Interviewer: The target's only tryptophan lies among methionines and histidines, on a largely helical surface. The target is a Persicobacter protein annotated as a viral A-type inclusion protein, possibly just one domain of it, and the binder is a 76-residue miniprotein.

Target sequence: MTRNLSIFTLLLFLFSCNSEEKKQKEELQSIYNEVIDIHDEAMPRMGTIVRYQSEIQKLLKDSTSSEEQHAQFRQVNVALLKSEKAMMEWMHHLNTQYDTLDYQEARQYLLEEKNNISAINKMMAEAQEEAKNIIP

Starting binder: QKRNTKIRFTVFYIFYYYYRGFANLVDFEEFYEEVKNLSEDELIELLEELMEKAEEHDPEFAEFFEELAEELLEEQ

A model of the two together, with the target as the first chain:
């Protein structure tokens, strides 16, 4: 009687553990997909950034612009370069083997990278807008 | 698709380097959309073509990208 109850309790416990592990893996995959979706949304900006850098270099060679305008051109060009470098370095360092980490470590890592790529997307968008506003 | 991510990132890293030199010759947004939808086999083929072109035009740069591609793909 009592041993049979213990066996049922053990089976319920084992079944519950497998279900939780599956849910954890699905959550991690979902967060990872969000991270990649944000990256994919941001990547077209890389082409625009290069084109704006080229236009700003032309503006910096124009002797009719004021020193204040040249300072603004340089500041925007630095912002474009910074955002571009941030994306390239993020792609280089992204750990796609996060599933070899413990669940809590993997979750923390993916949420941190989601925040990082979101900040990069915003940085790129803001640099593009600044460039758009200063290019005639 | 996790297994494609590093290959896709490597392709973009190499292509973006060439794109910087030819910014007005290639519609990057269109190229990115095409690459995003490629299979792993197609991505590997594209990566091999990019590496061949790099070796023809800039052997020192091709060596750098060969090391980078190995790093991006091997650790995964």
């Amino acid at each position: 009687m009592t041993r049979n109850l213990s066996i049922f309790t053990l089976l319920l416990f084992l079944f519950s553990c497998n279900s939780e592990e599956k849910k954890q893996k699905e959550e991690l995959q979902s967060i990872y997909n969000e991270v990649i979706d944000i990256h994919d949304e941001a990547m077209p900006r890389m082409g625009t950034i290069v084109r704006y850098q080229s236009e700003i270099q032309k503006l910096l060679k124009d002797s009719t612009s004021s020193e204040e305008q040249h300072a603004q051109f340089r500041q925007v060009n630095v912002a474009l370069l910074k955002s571009e470098k941030a994306m390239m370095e993020w792609m280089h360092h992204l750990n796609t083997q996060y599933d070899t980490l413990d669940y809590q470590e993997a979750r923390q890592y993916l949420l941190e990278e989601k925040n990082n790529i979101s900040a990069i997307n915003k940085m790129m968008a803001e640099a593009q807008e600044e460039a758009k506003n200063i290019i005639p | 698709q996790k297994r494609n991510t590093k290959i896709r990132f490597t392709v973009f890293y190499i292509f973006y380097y060439y794109y910087r030199g030819f910014a007005n010759l290639v519609d990057f947004e269109e190229f990115y959309e095409e690459v995003k939808n490629l299979s792993e086999d197609e991505l590997i083929e594209l990566l091999e073509e990019l590496m061949e072109k790099a070796e023809e035009h800039d052997p020192e740069f091709a060596e750098f990208f060969e090391e980078l591609a190995e790093e991006l793909l091997e650790e995964q």

How do they meet?

Designer: The binder's first helix lays Phe9 against that tryptophan, target Trp90, and runs past target Met43, Met46 and Met88. Its second helix covers target Asp40 and Pro44, and its fourth reaches target His92. All the structures and binding changes here are computed, reflecting how a structure prediction model rates each interface, and none is measured.

Interviewer: Each mutant is compared with the parent, the best binder so far. Would the binder swap Glu75→Gly be preferred over it?

Designer: No, neither is predicted to bind better. Glu75, in the fourth helix, hydrogen-bonds through backbone to target Gln97. Glycine keeps no steady contact, so that link seems dispensable.

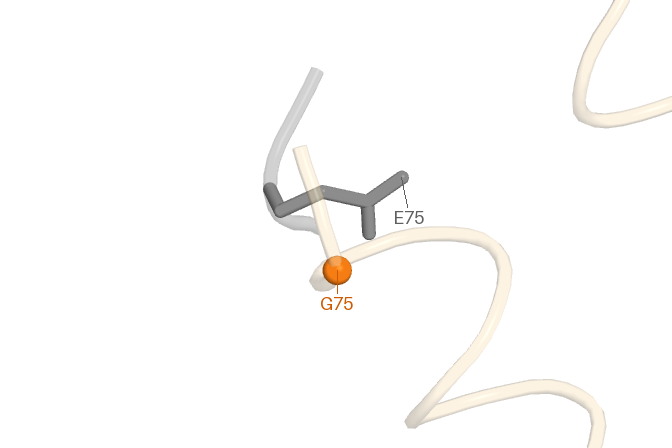
Glu75→Gly, with no target residue near enough to draw; close-ups show old side chains gray, new ones orange and target residues blue. The close-ups each come from a single predicted structure, whose polar contacts are dashed; the text goes by what most predictions agree on, which may be fewer bonds.

Interviewer: What does Tyr13→Ile/Tyr16→Ser do to binding?

Designer: Predicted binding is about unchanged, so the parent stays. In the first helix, Ile13 adds target Met91 and His92 to the tyrosine's Met88 contact. Ser16 keeps Met88 but gives up target Met46, Val50 and a hydrogen bond to Glu84. Gain and loss may cancel.

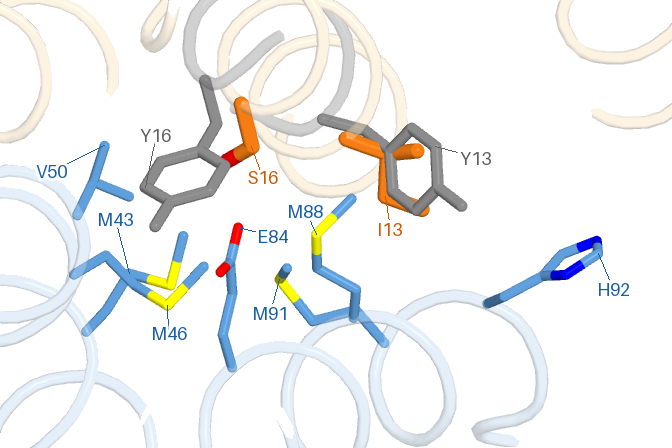
Tyr13→Ile/Tyr16→Ser near target Met46, Glu84, Met88 and His92.

Interviewer: Rank Glu29→Asp/Gln76→Ser against the parent.

Designer: They look equivalent in the prediction, and neither swap is kept. The shorter Asp29 still rests on target Pro44 but loses the salt bridge to Arg51, while binder Lys36 gains one with target Asp40. Terminal Gln76 only grazes the target, so serine has little to lose.

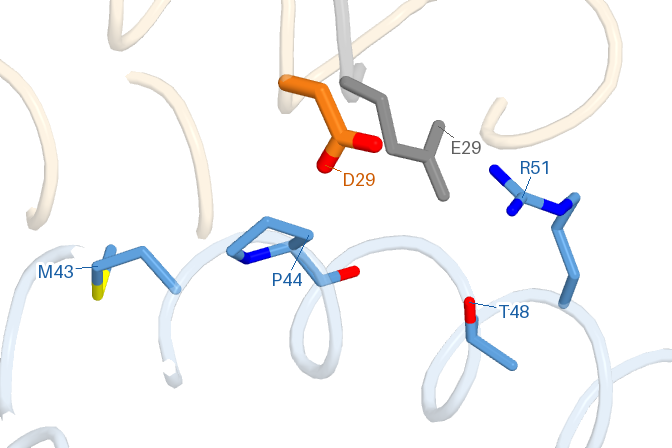
Glu29→Asp beside target Pro44 and Arg51.

Interviewer: Suppose I introduce Thr5→Phe. What happens?

Designer: Predicted binding stays put. The ring trades threonine's hydrogen bond to target Tyr32 for packing against Ile36, His39 and Leu94, but binder Phe9 loses target Trp90. The added surface brings no net benefit, and Thr5 stays.

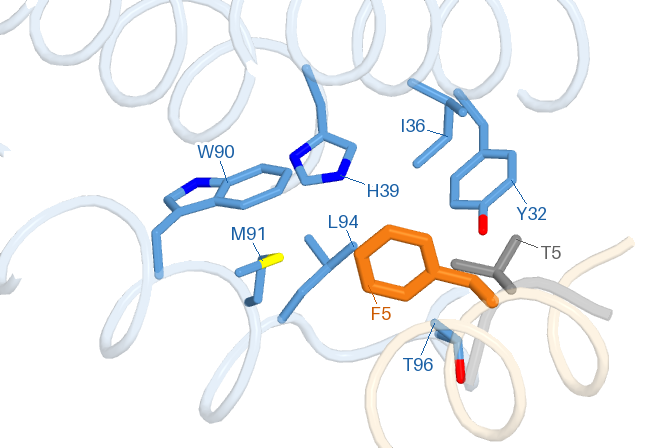
Thr5→Phe among target Tyr32, Ile36, His39 and Leu94.

Interviewer: Claim: Tyr16→Leu/Tyr32→Phe binds about as well as the parent. True or false?

Designer: False; it is predicted to bind better and becomes the parent. Leu16 keeps target Met46 and Met88, releasing Val50 and Glu84. Phe32, in the second helix, loses the hydrogen bond to target Asp40 but still lies against Asp40, Met43 and Pro44. Nonpolar side chains may suit these methionines, though neither swap can be credited alone.

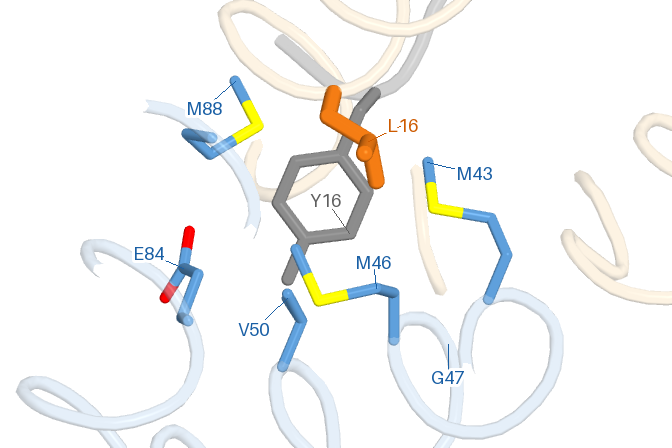
Tyr16→Leu beside target Met46, Val50, Glu84 and Met88.

Interviewer: Would Glu75→Arg be preferred over this parent?

Designer: No, the parent is predicted to bind better. Either side chain merely brushes target Gln97, so local contacts don't explain it. Far away, binder Tyr19 loses target Gly47 and its hydrogen bond to Arg51, suggesting the charge reversal shifts the pose.

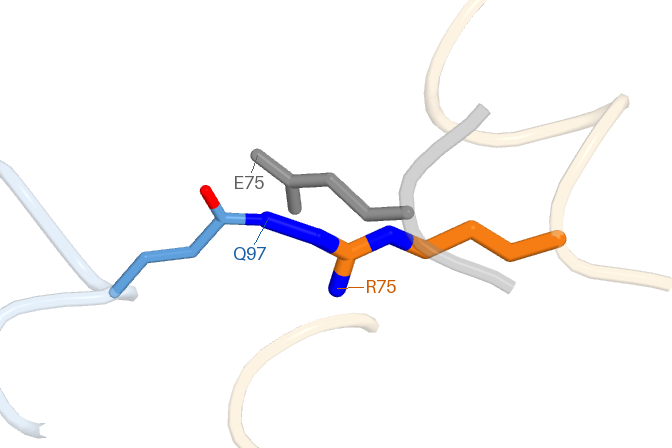
Glu75→Arg near target Gln97, with the old binder laid onto the new pose.

Interviewer: What consequence does Arg20→Tyr have?

Designer: Predicted binding weakens, so Arg20 stays. From the first helix, it touches target Val50, hydrogen-bonds to Gln53 and forms a salt bridge with Glu84. Tyrosine keeps only Val50. A long, positive side chain seems to suit this polar rim.

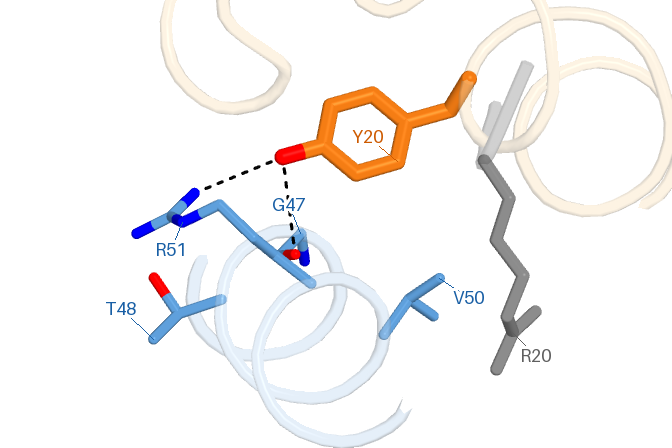
Arg20→Tyr near target Val50 and Arg51, with the old binder laid onto the new pose.

Interviewer: Which binds more strongly, Phe9→Trp or the parent?

Designer: The parent, by prediction. Tryptophan keeps phenylalanine's contacts with target His39, Trp90, Met91 and Leu94, and adds Ile36. But neighboring binder Phe12 loses target His39 and Met91, so the larger ring may crowd the pocket.

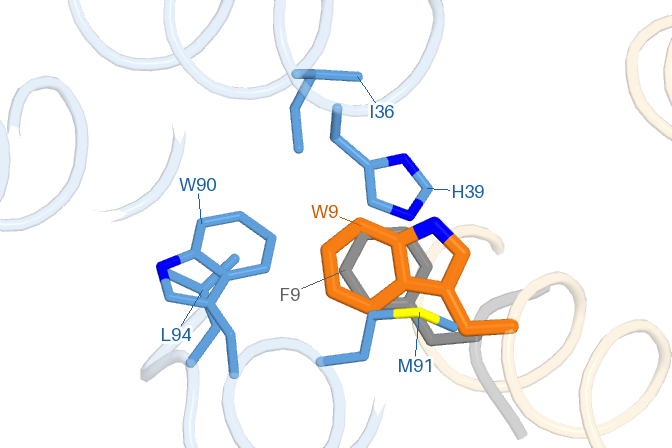
Phe9→Trp among target Ile36, His39, Trp90, Met91 and Leu94.

Interviewer: And if I introduce Phe32→Arg?

Designer: Predicted binding decreases. Arginine might seem a natural partner for target Asp40, yet it loses that contact and keeps only Met43 and Pro44. A charge probably covers those nonpolar residues less well than a ring does.

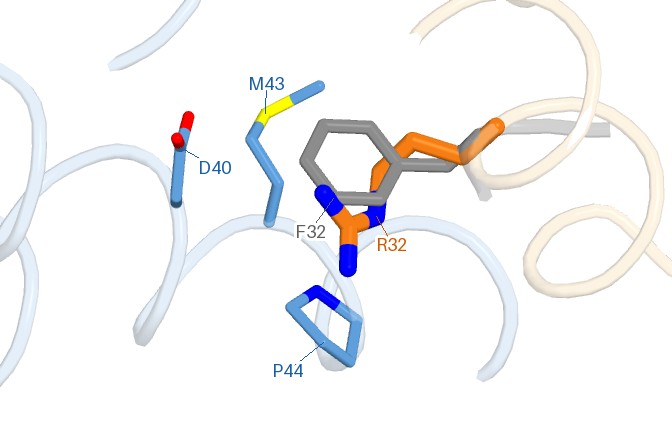
Phe32→Arg beside target Asp40, Met43 and Pro44.

Interviewer: Do Tyr18→Ile and the parent bind about equally?

Designer: No, the mutant is predicted to bind better and is carried forward. Neither residue at this first-helix position steadily touches the target, so the effect is presumably indirect. Binder Asn24 gains target Arg51, Lys36 pairs with target Asp40, and Phe65 reaches target His92, while binder Tyr19 lets go. The contacts don't reveal why things shift.

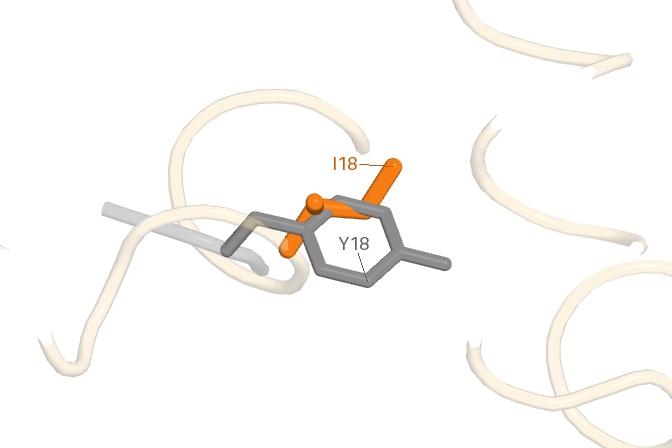
Tyr18→Ile, with no target residue close enough to draw.

Interviewer: Would Phe9→Val be preferred?

Designer: No, the parent is predicted to bind far better. Valine holds target Met91 but loses His39, Trp90 and Leu94. Nearby hydrogen bonds from binder Lys2, Thr5 and Lys6 also vanish, suggesting that the ring seats this whole end of the helix.

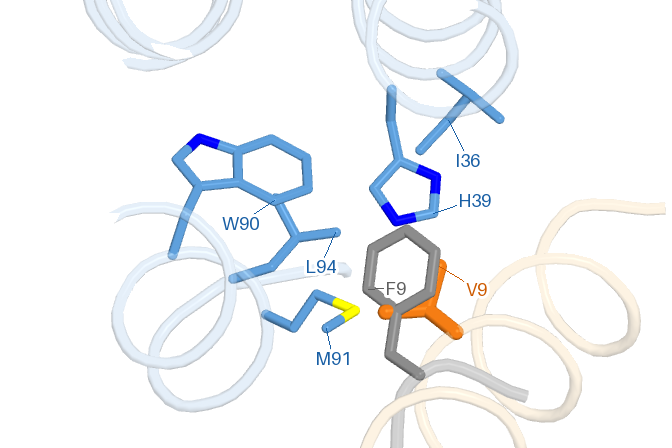
Phe9→Val among target His39, Trp90, Met91 and Leu94.

Interviewer: How does Tyr13→Gly affect binding?

Designer: Hardly at all in the prediction, and the parent stays. Tyrosine lies against target Met88 and His92, whereas glycine just skims Met88. Binder Phe64 and Phe65 lose target His92 too, so that patch apparently contributes little.

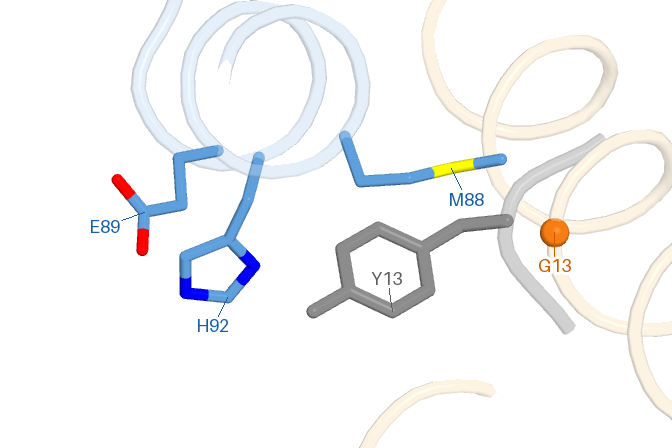
Tyr13→Gly near target Met88, Glu89 and His92.

Interviewer: Where does Leu16→Lys/Phe64→Trp rank?

Designer: Far below the parent in predicted binding. Lys16 leaves target Met46, keeps Met88, reaches Val50 and pairs with Glu84, while binder Arg20 loses its own bridge to that glutamate. Trp64, in the fourth helix, touches target His92 as phenylalanine does. Competition for Glu84 is plausible, but the bulkier Trp64 could share the blame.

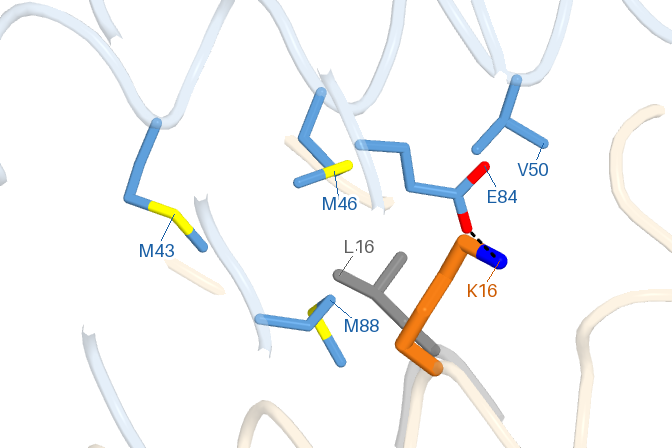
Leu16→Lys beside target Met46, Val50, Glu84 and Met88.

Interviewer: Say I introduce Phe9→Ile/Leu16→Ala. What follows?

Designer: Predicted binding falls. Ile9 keeps target His39 and Met91 but loses Trp90 and Leu94, and Ala16 keeps Met88 but loses Met46. Both probably leave nonpolar surface uncovered. The valine mutant makes position 9 a suspect, though the shares can't be separated.

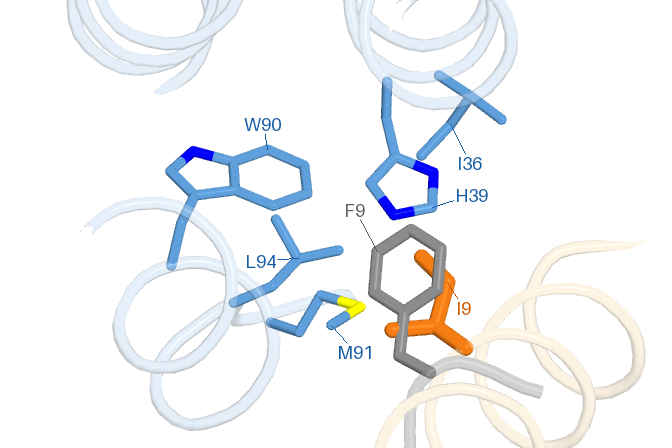
Phe9→Ile among target His39, Trp90, Met91 and Leu94.

Interviewer: Is Phe12→Tyr an even trade?

Designer: No, it is predicted to bind better and becomes the parent. Both rings sit against target His39, Met43 and Met91, and the hydroxyl shows no hydrogen bond to the target. Salt bridges appear from binder Arg8 to target Asp40 and from binder Glu29 to target Arg51, although binder Phe28 leaves target Met43 and Met46. A small reseating may account for the gain.

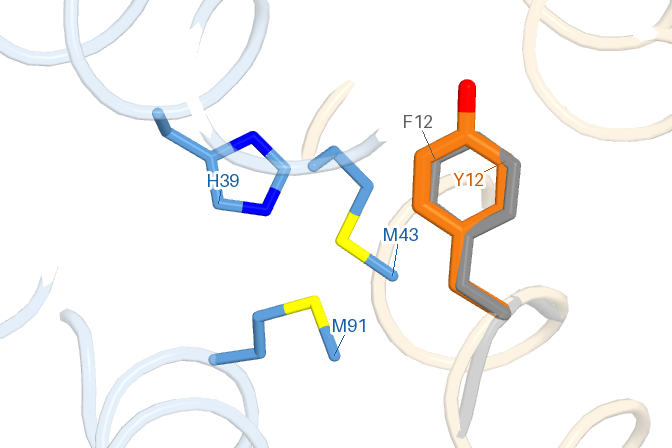
Phe12→Tyr against target His39, Met43 and Met91.

Interviewer: Would Lys2→Gly/Phe31→Thr beat that parent?

Designer: No, they are predicted to bind about equally, so the parent stays. Gly2 gives up lysine's packing on target Tyr32, Thr96 and Tyr98 and its salt bridge with Asp99, making a backbone hydrogen bond to Thr96 instead. Position 31 has no steady contact either way. The lysine's links at the helix tip look replaceable.

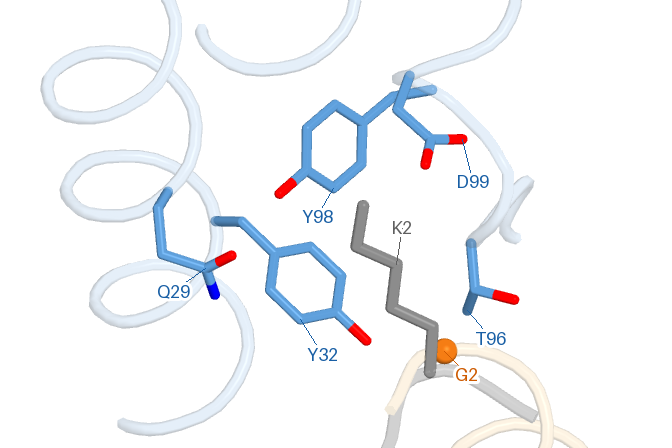
Lys2→Gly near target Tyr32, Thr96, Tyr98 and Asp99.

Interviewer: What comes of Phe32→Asp/Phe65→Tyr?

Designer: Predicted binding becomes far weaker. Phe32 covers target Met43 and Met46 in this parent, whereas aspartate scarcely reaches Met43 and Pro44 and brings a like charge near target Asp40. Tyr65 loses target His92. Trouble at position 32 would fit the arginine result, but either swap could contribute.

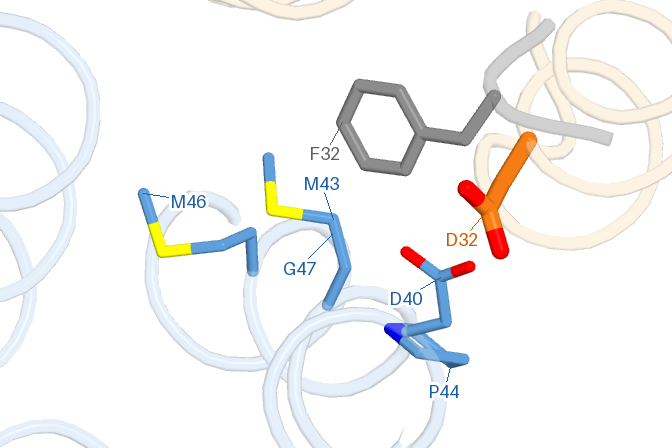
Phe32→Asp near target Asp40, Met43, Pro44 and Met46.

Interviewer: Which binds more strongly, Asn37→Gly or the parent?

Designer: The parent is predicted to. Neither residue at 37 has a steady target contact, yet binder Phe9 loses target Ile36 and Leu94, and binder Tyr13 loses target His92. Glycine may loosen the second helix, though the contacts don't establish that.

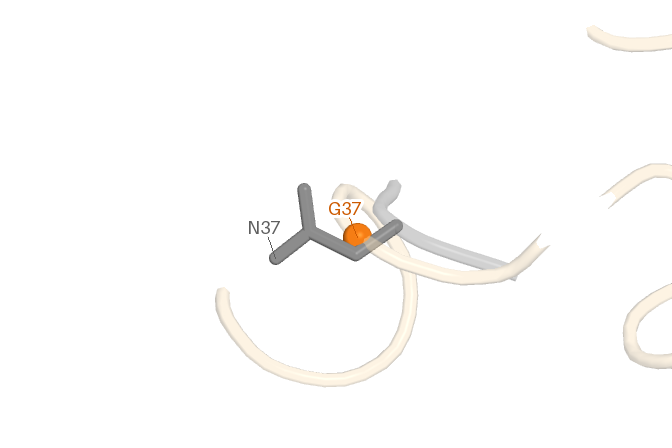
Asn37→Gly, with no target residue close enough to draw.

Interviewer: Which design comes out best overall?

Designer: The one carrying Phe12→Tyr/Tyr16→Leu/Tyr18→Ile/Tyr32→Phe. It is predicted to bind far better than the start, with a confidently modelled interface.

Final binder: QKRNTKIRFTVYYIFLYIYRGFANLVDFEEFFEEVKNLSEDELIELLEELMEKAEEHDPEFAEFFEELAEELLEEQ

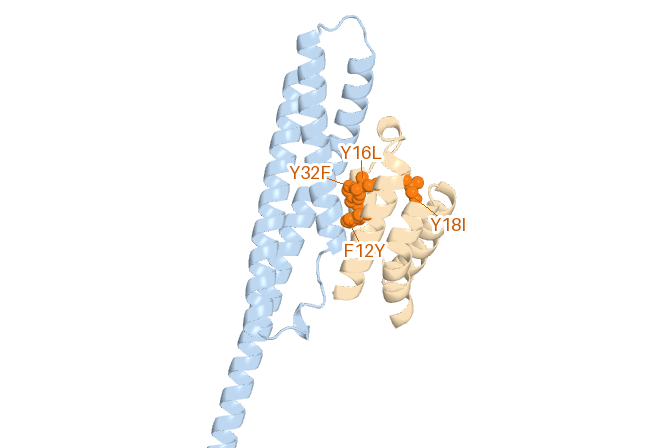
The final complex, with the target pale blue, the binder pale orange and side chains that differ from the start as orange spheres.

Interviewer: So what does this target want from a binder?

Designer: The predictions favor a well-fitted nonpolar core with a polar rim. Binder position 9 does best with phenylalanine, against target His39, Trp90, Met91 and Leu94. Position 12 prefers tyrosine to phenylalanine beside target Met43. Leu16 and Phe32, which improve the prediction as a pair, cover target Met43, Met46 and Met88. At the rim, binder Arg20 is favored for reaching target Gln53 and Glu84. Binder Tyr13 and, apparently, Lys2 and the Glu29 salt bridge matter less.

The predictions argue against smaller or bulkier side chains at 9, charge at 32, arginine at 75 and, less certainly, lysine at 16. Positions without target contacts deserve attention too: isoleucine is favored at 18, and glycine is disfavored at 37.